Student: The target is a PPOX class probable F420-dependent enzyme from Kribbella: METTPEIDAILAKPLHAVAGFNRPGNSPHLSVVWFDWDGTTFRLSTLRSRLKYRLFTRDPHLSLLINDPETLQYVAAVGEAHEEGGHAELSKRMFARYLPGQNPGDRPDDPDRVVLALTPERITSGS

The starting minibinder is: MADDDDGEVLTLSEYNRRIEEKMKEVREAEKNPDATLEEYVSLVEELASLAKKAGNYDLVEELFS

The two are predicted to dock like this:
């Protein structure tokens, strides 16, 4: 699934995402997260101790909504996520994106932190 | 909270107290079936603002993890 210049322009802004994690027989669990977008794949960081991680391990299909409150444009994406390493490198990119001028604290090997990567099966924009 | 910042420098202890109070509100909203997404997002954003003012940038990242 290819993105558009409109989608890429929205995702280049340091907007927050609302991530939906599926629950059996219930409405999804919603979480406000930072995300990284490389032109193809969303990455978010979480902790193995979080409910969203447990839900992800049971059903890896996630939904993302990124809303721009200034333009009222949005990006909506769905897809199957998978676990990756590299949380320290992702933290550096997240700080550059969301907290420019600041650096993450020293976290040499945090076994609780994990990266979830999602290449969208469907991605759309609107307003 | 941002509206209370009239140029006054609050102590780190006072920022941390306000952070703890706001964390309770966020957790309460997470459990409340009547809370709107807008209300929840607003609380998280306010908490992140307090964490930034306290210089606790690792907490900011944790809030969005």
């Amino acid at each position: 699934m290819e993105t558009t210049p409109e989608i890429d322009a929205i995702l280049a802004k340091p907007l927050h995402a609302v991530a939906g994690f599926n629950r059996p027989g219930n409405s999804p669990h919603l979480s406000v997260v930072w995300f990284d977008w490389d032109g193809t794949t969303f990455r978010l960081s979480t902790l193995r101790s979080r409910l969203k991680y447990r839900l992800f391990t049971r059903d890896p299909h996630l939904s993302l909504l990124i809303n721009d409150p200034e333009t009222l444009q949005y990006v909506a994406a769905v897809g199957e996520a998978h676990e990756e390493g590299g949380h320290a490198e992702l933290s550096k990119r997240m700080f550059a994106r969301y907290l420019p001028g600041q650096n993450p604290g020293d976290r040499p090997d945090d076994p609780d932190r994990v990266v979830l990567a999602l290449t969208p099966e469907r991605i759309t924009s609107g307003s | 909270m941002a509206d209370d910042d009239d140029g006054e420098v609050l102590t780190l202890s006072e920022y941390n107290r306000r952070i703890e109070e706001k964390m309770k509100e966020v957790r309460e909203a997470e459990k409340n079936p009547d809370a709107t997404l807008e209300e929840y997002v607003s609380l998280v954003e306010e908490l992140a603002s307090l964490a930034k003012k306290a210089g606790n940038y690792d907490l900011v990242e944790e809030l969005f993890s």

Tutor: All structures and changes in binding here are predictions, not measurements.

Student: What does Y57N+V60W+F64H do to binding?

Tutor: It greatly impairs predicted binding. The binder's Y57 lies against target F95, L99 and Q102, its V60 against target W34 and L99, and its F64 against target H16 and V32 through W34. The mutant has no reliable placement, so disruption of this largely hydrophobic surface is only an inference.

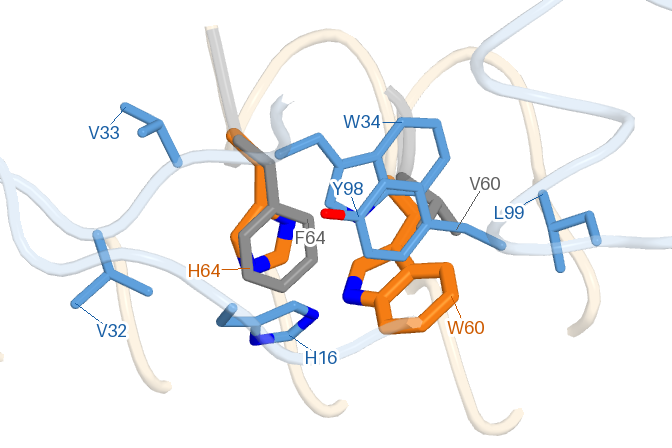
F64H and V60W near target H16, W34 and L99, with old side chains gray, new ones orange and target residues blue. Dashes in these pictures mark polar contacts in a single prediction; the description keeps to bonds found in a majority of the models.

Student: What happens to affinity with Y40A+D58G+E61R?

Tutor: Predicted affinity falls sharply, and the binding position becomes uncertain. Originally, binder Y40 touches target V32, while binder D58 and E61 both form salt bridges with target R107. Removing one negative charge and reversing the other probably suits that arginine poorly.

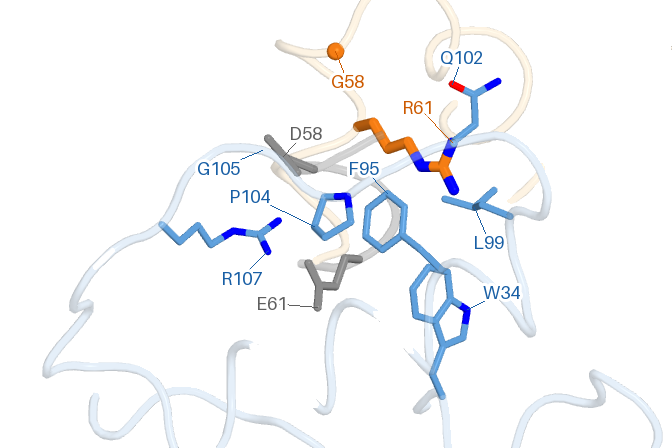
E61R and D58G overlaid on the earlier pose, near target F95, G105 and R107.

Student: Is V41Y+F64S+S65T a stronger binder than the running best?

Tutor: No, it is predicted to be far weaker, with no dependable pose. Binder V41 only grazes target V32, and binder S65 hydrogen-bonds to target R50, K52 and R113. Serine probably cannot fill the space of the binder's F64 ring, though any of these mutations could contribute.

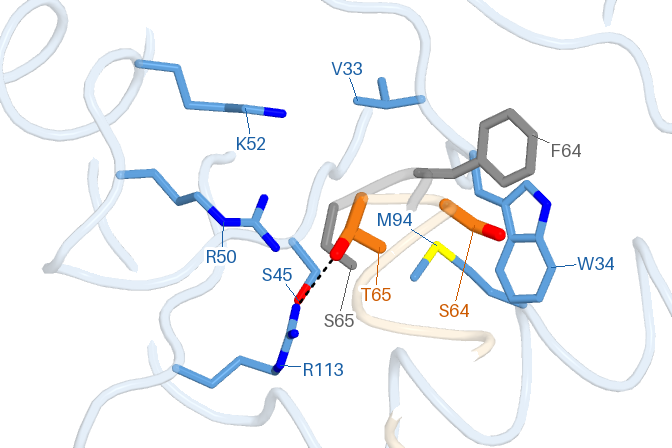
S65T and F64S near target W34, R50 and R113.

Student: Tell me plainly whether E45A+Y57L+E61G helps or harms.

Tutor: It harms modelled binding badly. In the binder, L57 keeps target Q102 but loses F95 and L99, and A45 loses a faint contact with target H16. G61 gives up the bonds to target S91 and R107 and most of its packing. Glycine also tends to destabilize helices.

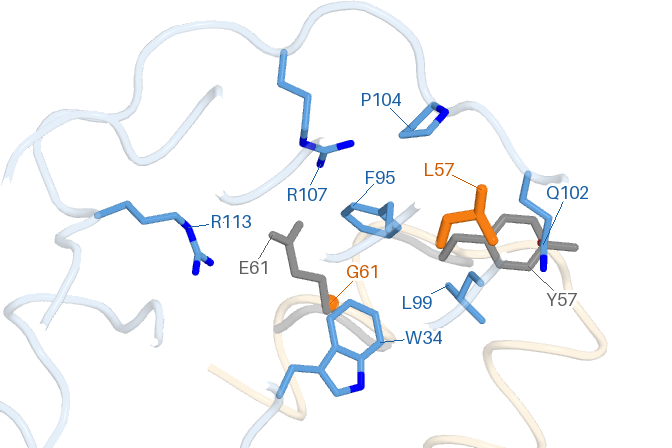
E61G and Y57L near target W34, F95, Q102 and R107.

Student: Is binding gained or reduced with L37K+V60I+F64M?

Tutor: Reduced, in the prediction. Binder I60 and M64 keep their predecessors' partners, but K37 loses target V18 and brings a positive charge near target R23, which may repel it. Elsewhere, some contacts form and others break, including binder E62's salt bridge with target R50.

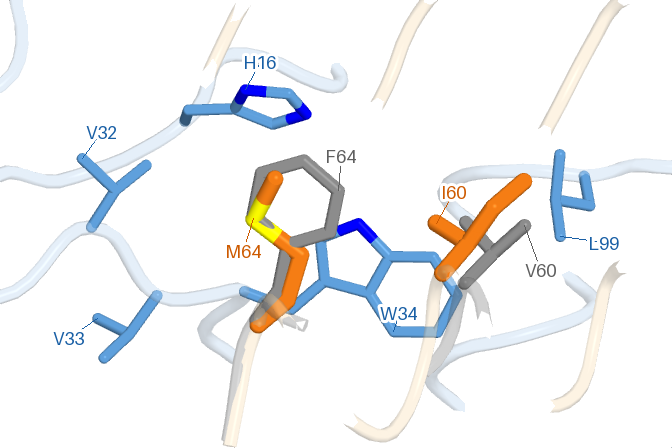
F64M and V60I near target V32, W34 and L99.

Student: Up, down or flat: where does E45I+D58N+E62R take binding?

Tutor: About flat, as computed, so the start remains the running best. Binder N58 loses target G105 but holds R107 by a hydrogen bond instead of a salt bridge. Binder R62 sits near the like-charged target R113, yet keeps its backbone bond to R50. Those surviving links may explain the tolerance.

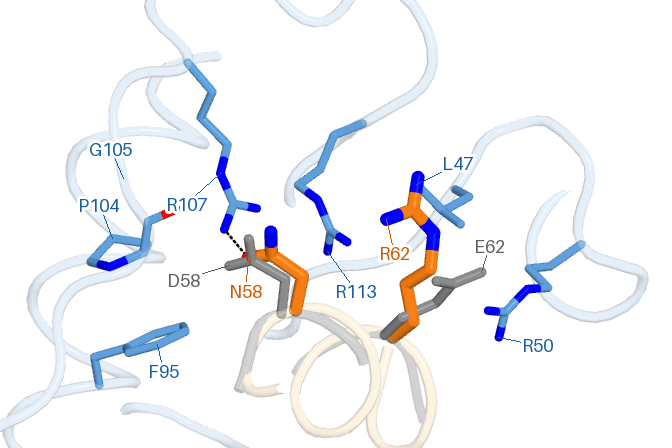
E62R and D58N near target R50, R107 and R113.

Student: Explain what L10Y+D34N+V60A does to binding.

Tutor: It impairs predicted binding. Binder positions 10 and 34 make no lasting contact before or after. At position 60, alanine scarcely reaches target W34 and L99, where valine fits against both, so lost hydrophobic packing is the likeliest cause.

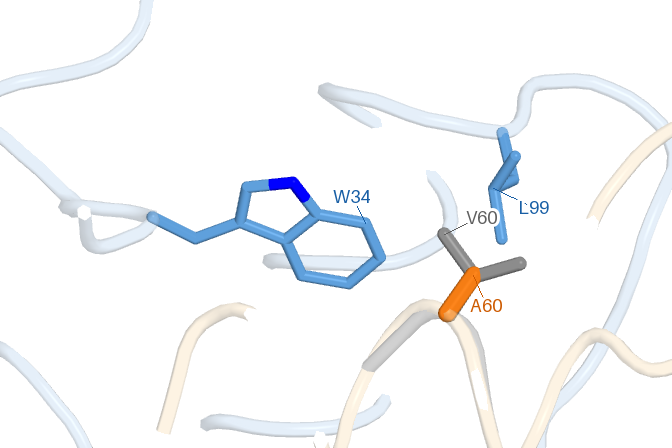
V60A beside target W34 and L99.

Student: How does affinity respond to K52R+E61L+F64Y?

Tutor: It is expected to fall. Binder R52 still touches target L99, and binder Y64 keeps the phenylalanine's contacts. L61 rests against target W34, F95 and R113 but cannot make glutamate's bonds to S91 and R107, suggesting that packing alone is insufficient there.

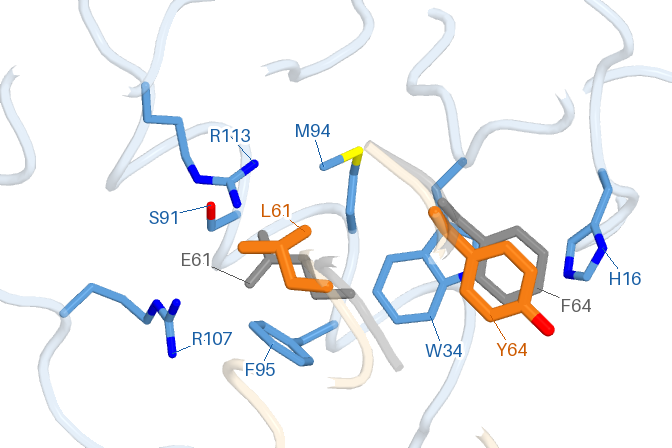
F64Y and E61L near target W34, S91, F95 and R107.

Student: Does V60R+F64W+S65T bind more strongly than the running best?

Tutor: No, far more weakly by prediction, and it has no trustworthy pose. Binder R60 would put a charge where valine meets target W34 and L99, and binder W64 might crowd the target strand at V32 through W34. Both explanations are guesses from chemistry.

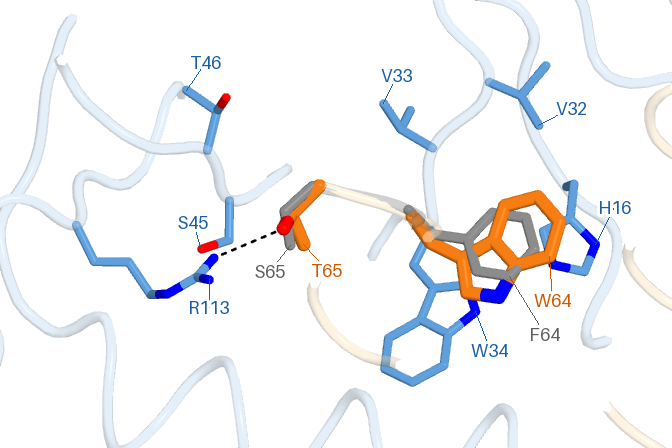
F64W and S65T near target H16, W34 and R113.

Student: Does E30Q+E62D+F64Y help or harm?

Tutor: It helps predicted binding and becomes the running best. Binder D62 trades a salt bridge with target R50 for bridges to R107 and R113, keeping its backbone bond. Binder Q30 now brushes target R50 and L51, while Y64 retains the old ring's partners. No single mutation can take the credit.

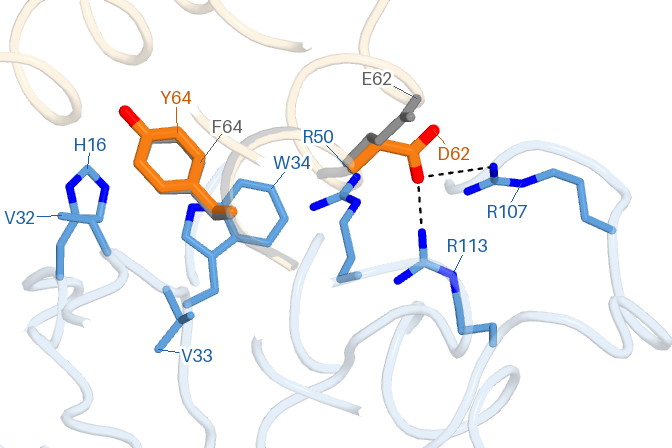
F64Y and E62D near target W34, R50, R107 and R113.

Student: Do we gain or lose binding with M1V+S13E+Y64F?

Tutor: We lose predicted binding. Binder positions 1 and 13 stay out of steady contact, which points to tyrosine being preferable at 64. Both rings have the same partners, so their contacts don't explain why, although other links disappear, including binder S65's bond to target R113.

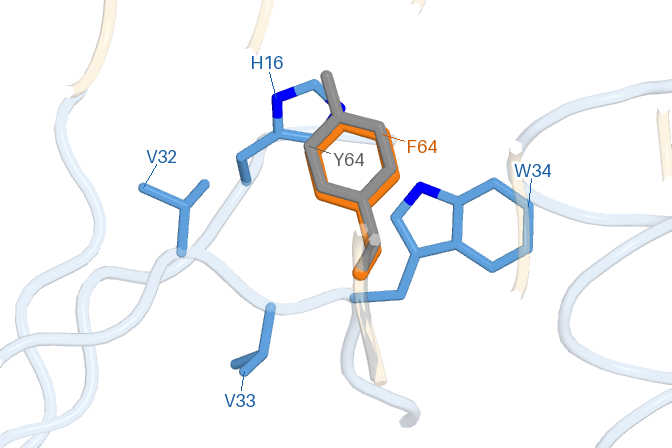
Y64F beside target H16, V32, V33 and W34.

Student: Is binding up, down or flat with Q30E+Y64F+S65N?

Tutor: Down, as modelled. Binder E30 loses its light contact with target R50 and L51. Binder N65 gains target S45 and T46 but drops the hydrogen bond to R113, and binder D62 loses its bridge to target R107. Removing the tyrosine hydroxyl may contribute too.

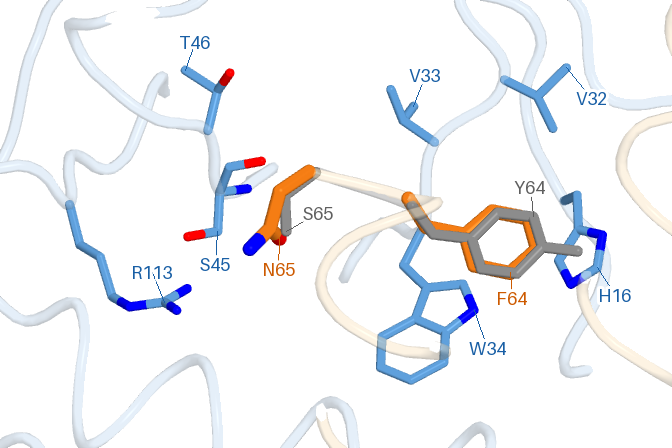
Y64F and S65N near target W34, S45, T46 and R113.

Student: What is the effect of D34N+Y40F+L47A?

Tutor: It enhances predicted binding, and all three mutations are carried forward. Binder F40 settles against target S31 and V32, where tyrosine only skims V32. Binder D34, which by now has a salt bridge to target R23, gives way to a hydrogen-bonding asparagine. Binder position 47 has no steady contact either way, but V44 gains target V32, so better packing on that strand may contribute.

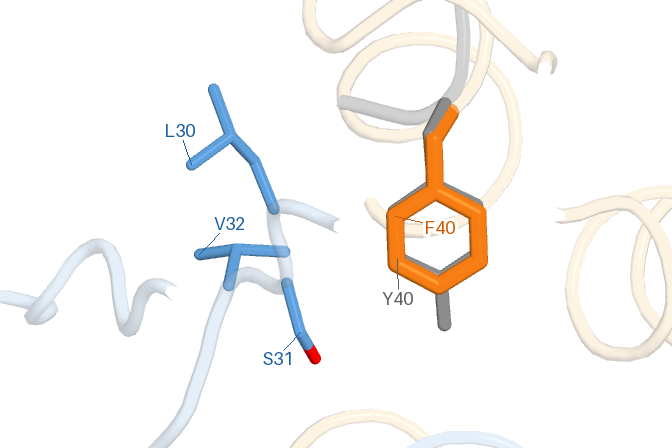
Y40F beside target L30, S31 and V32.

Student: What happens to affinity when F40Y+E45A+D62E is introduced?

Tutor: Computed affinity rises, making this the running best. Binder E62 gives up the bridges to target R107 and R113, but reaches L47 and keeps the backbone bond to R50. Binder Y40 retains target V32 without S31, and position 45 has no stable contact before or after. These contacts don't readily explain the gain.

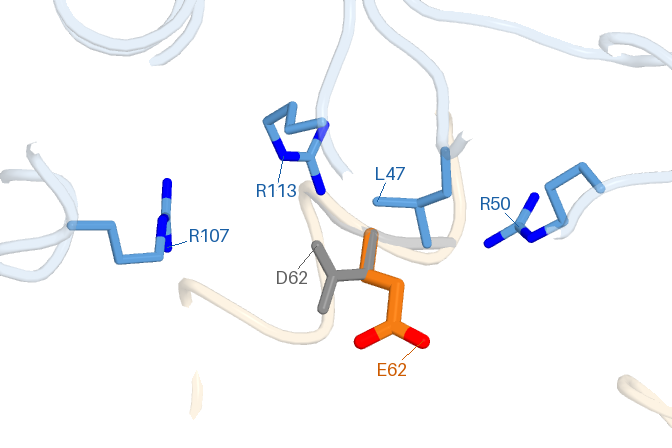
D62E near target L47, R50, R107 and R113.

Student: Is L63I+Y64F+S65E stronger than the running best?

Tutor: No, it is predicted to be weaker. Binder E65 gains a salt bridge with target R113 and a hydrogen bond to S45, and I63 stays marginal. However, binder F64 loses the backbone bond to target W34, and binder P33 leaves target R23 and L51. Such losses may outweigh the gains.

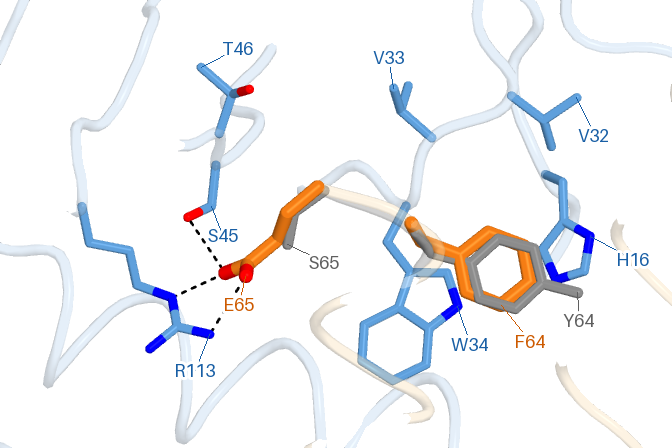
S65E and Y64F near target W34, S45 and R113.

Student: Plainly, does L37Y+L63I+Y64F help or harm?

Tutor: It harms expected binding severely. The mutated residues keep their partners, yet binder V41 and V44 both come off target V32. Perhaps the bulkier Y37, against target V18 and L30, props its helix away, but that mutation is not isolated.

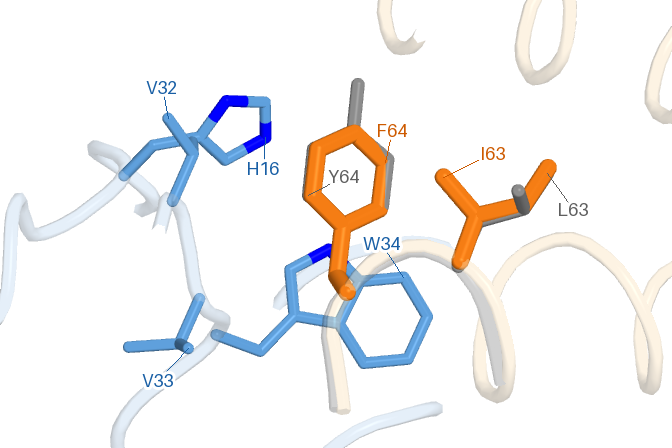
Y64F and L63I near target H16, V32 and W34.

Student: Is binding gained or reduced with Y57F+D58Q+E61N?

Tutor: Predicted binding is reduced. Binder F57 keeps target F95, L99 and Q102. Binder Q58 and N61, however, both lose their salt bridges to target R107, and N61 also loses target S91. Removing both acids seems the likelier cause.

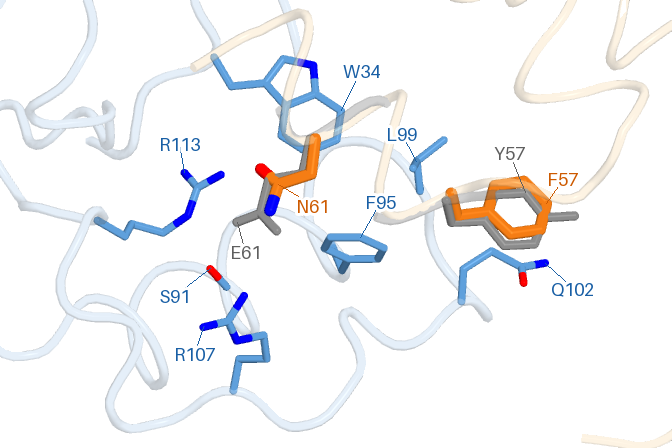
E61N and Y57F near target S91, F95, L99 and R107.

Student: Up, down or flat for Q30S+N32Q+Y40W?

Tutor: Far down, in the prediction. Binder S30 loses target R50, Q32 loses a light touch on target H29 and L51, and W40 no longer holds target V32. Binder P33 and N34 also release target R23. Tryptophan may be too large, but the blame could be shared.

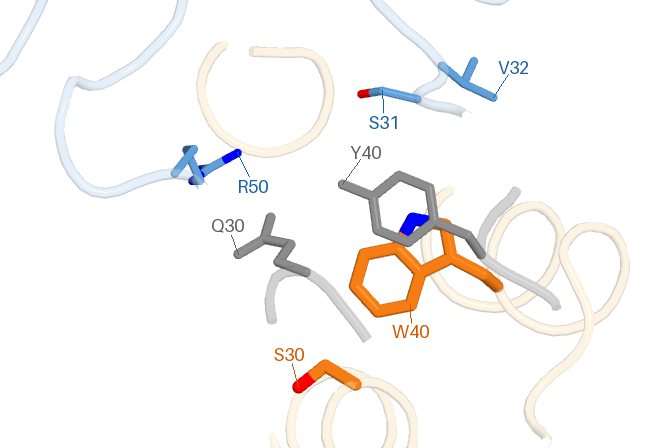
Y40W and Q30S near target S31, V32 and R50.

Student: Which design is best overall?

Tutor: The one reached with F40Y+E45A+D62E, which has a confidently modelled interface and far better predicted binding than the start. Positions 40 and 62 have returned to their original residues, leaving E30Q+D34N+E45A+L47A+F64Y: MADDDDGEVLTLSEYNRRIEEKMKEVREAQKNPNATLEEYVSLVAEAASLAKKAGNYDLVEELYS

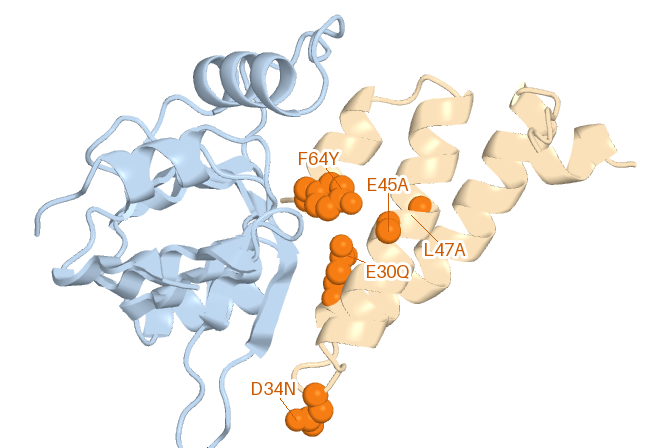
The final complex, with the target pale blue, the binder pale orange and side chains that differ from the start as orange spheres.

Student: What does this target want from a binder?

Tutor: The predictions favor a final helix that combines hydrophobic packing with acidic side chains. It offers an aromatic ring at 57 for target F95 and L99, valine at 60 for target W34 and L99, and tyrosine at 64, lying along the target strand with a backbone bond to W34. Glutamate at 61 engages target S91 and R107, supported by aspartate at 58. Position 62 appears more tolerant, perhaps because it holds target R50 through its backbone, and serine suits 65.

Elsewhere in the binder, they favor leucine at 37 for target V18 and L30, and tyrosine or phenylalanine at 40 with valines at 41 and 44 around target V32. Glutamine at 30 and asparagine at 34 meet target R50 and R23, respectively.

Because the mutations come in groups, individual preferences remain inferences. Still, the predictions argue against replacing binder E61 or Y64, shrinking V60, putting bulky or positive residues at 37 or 60, and placing tryptophan at 40.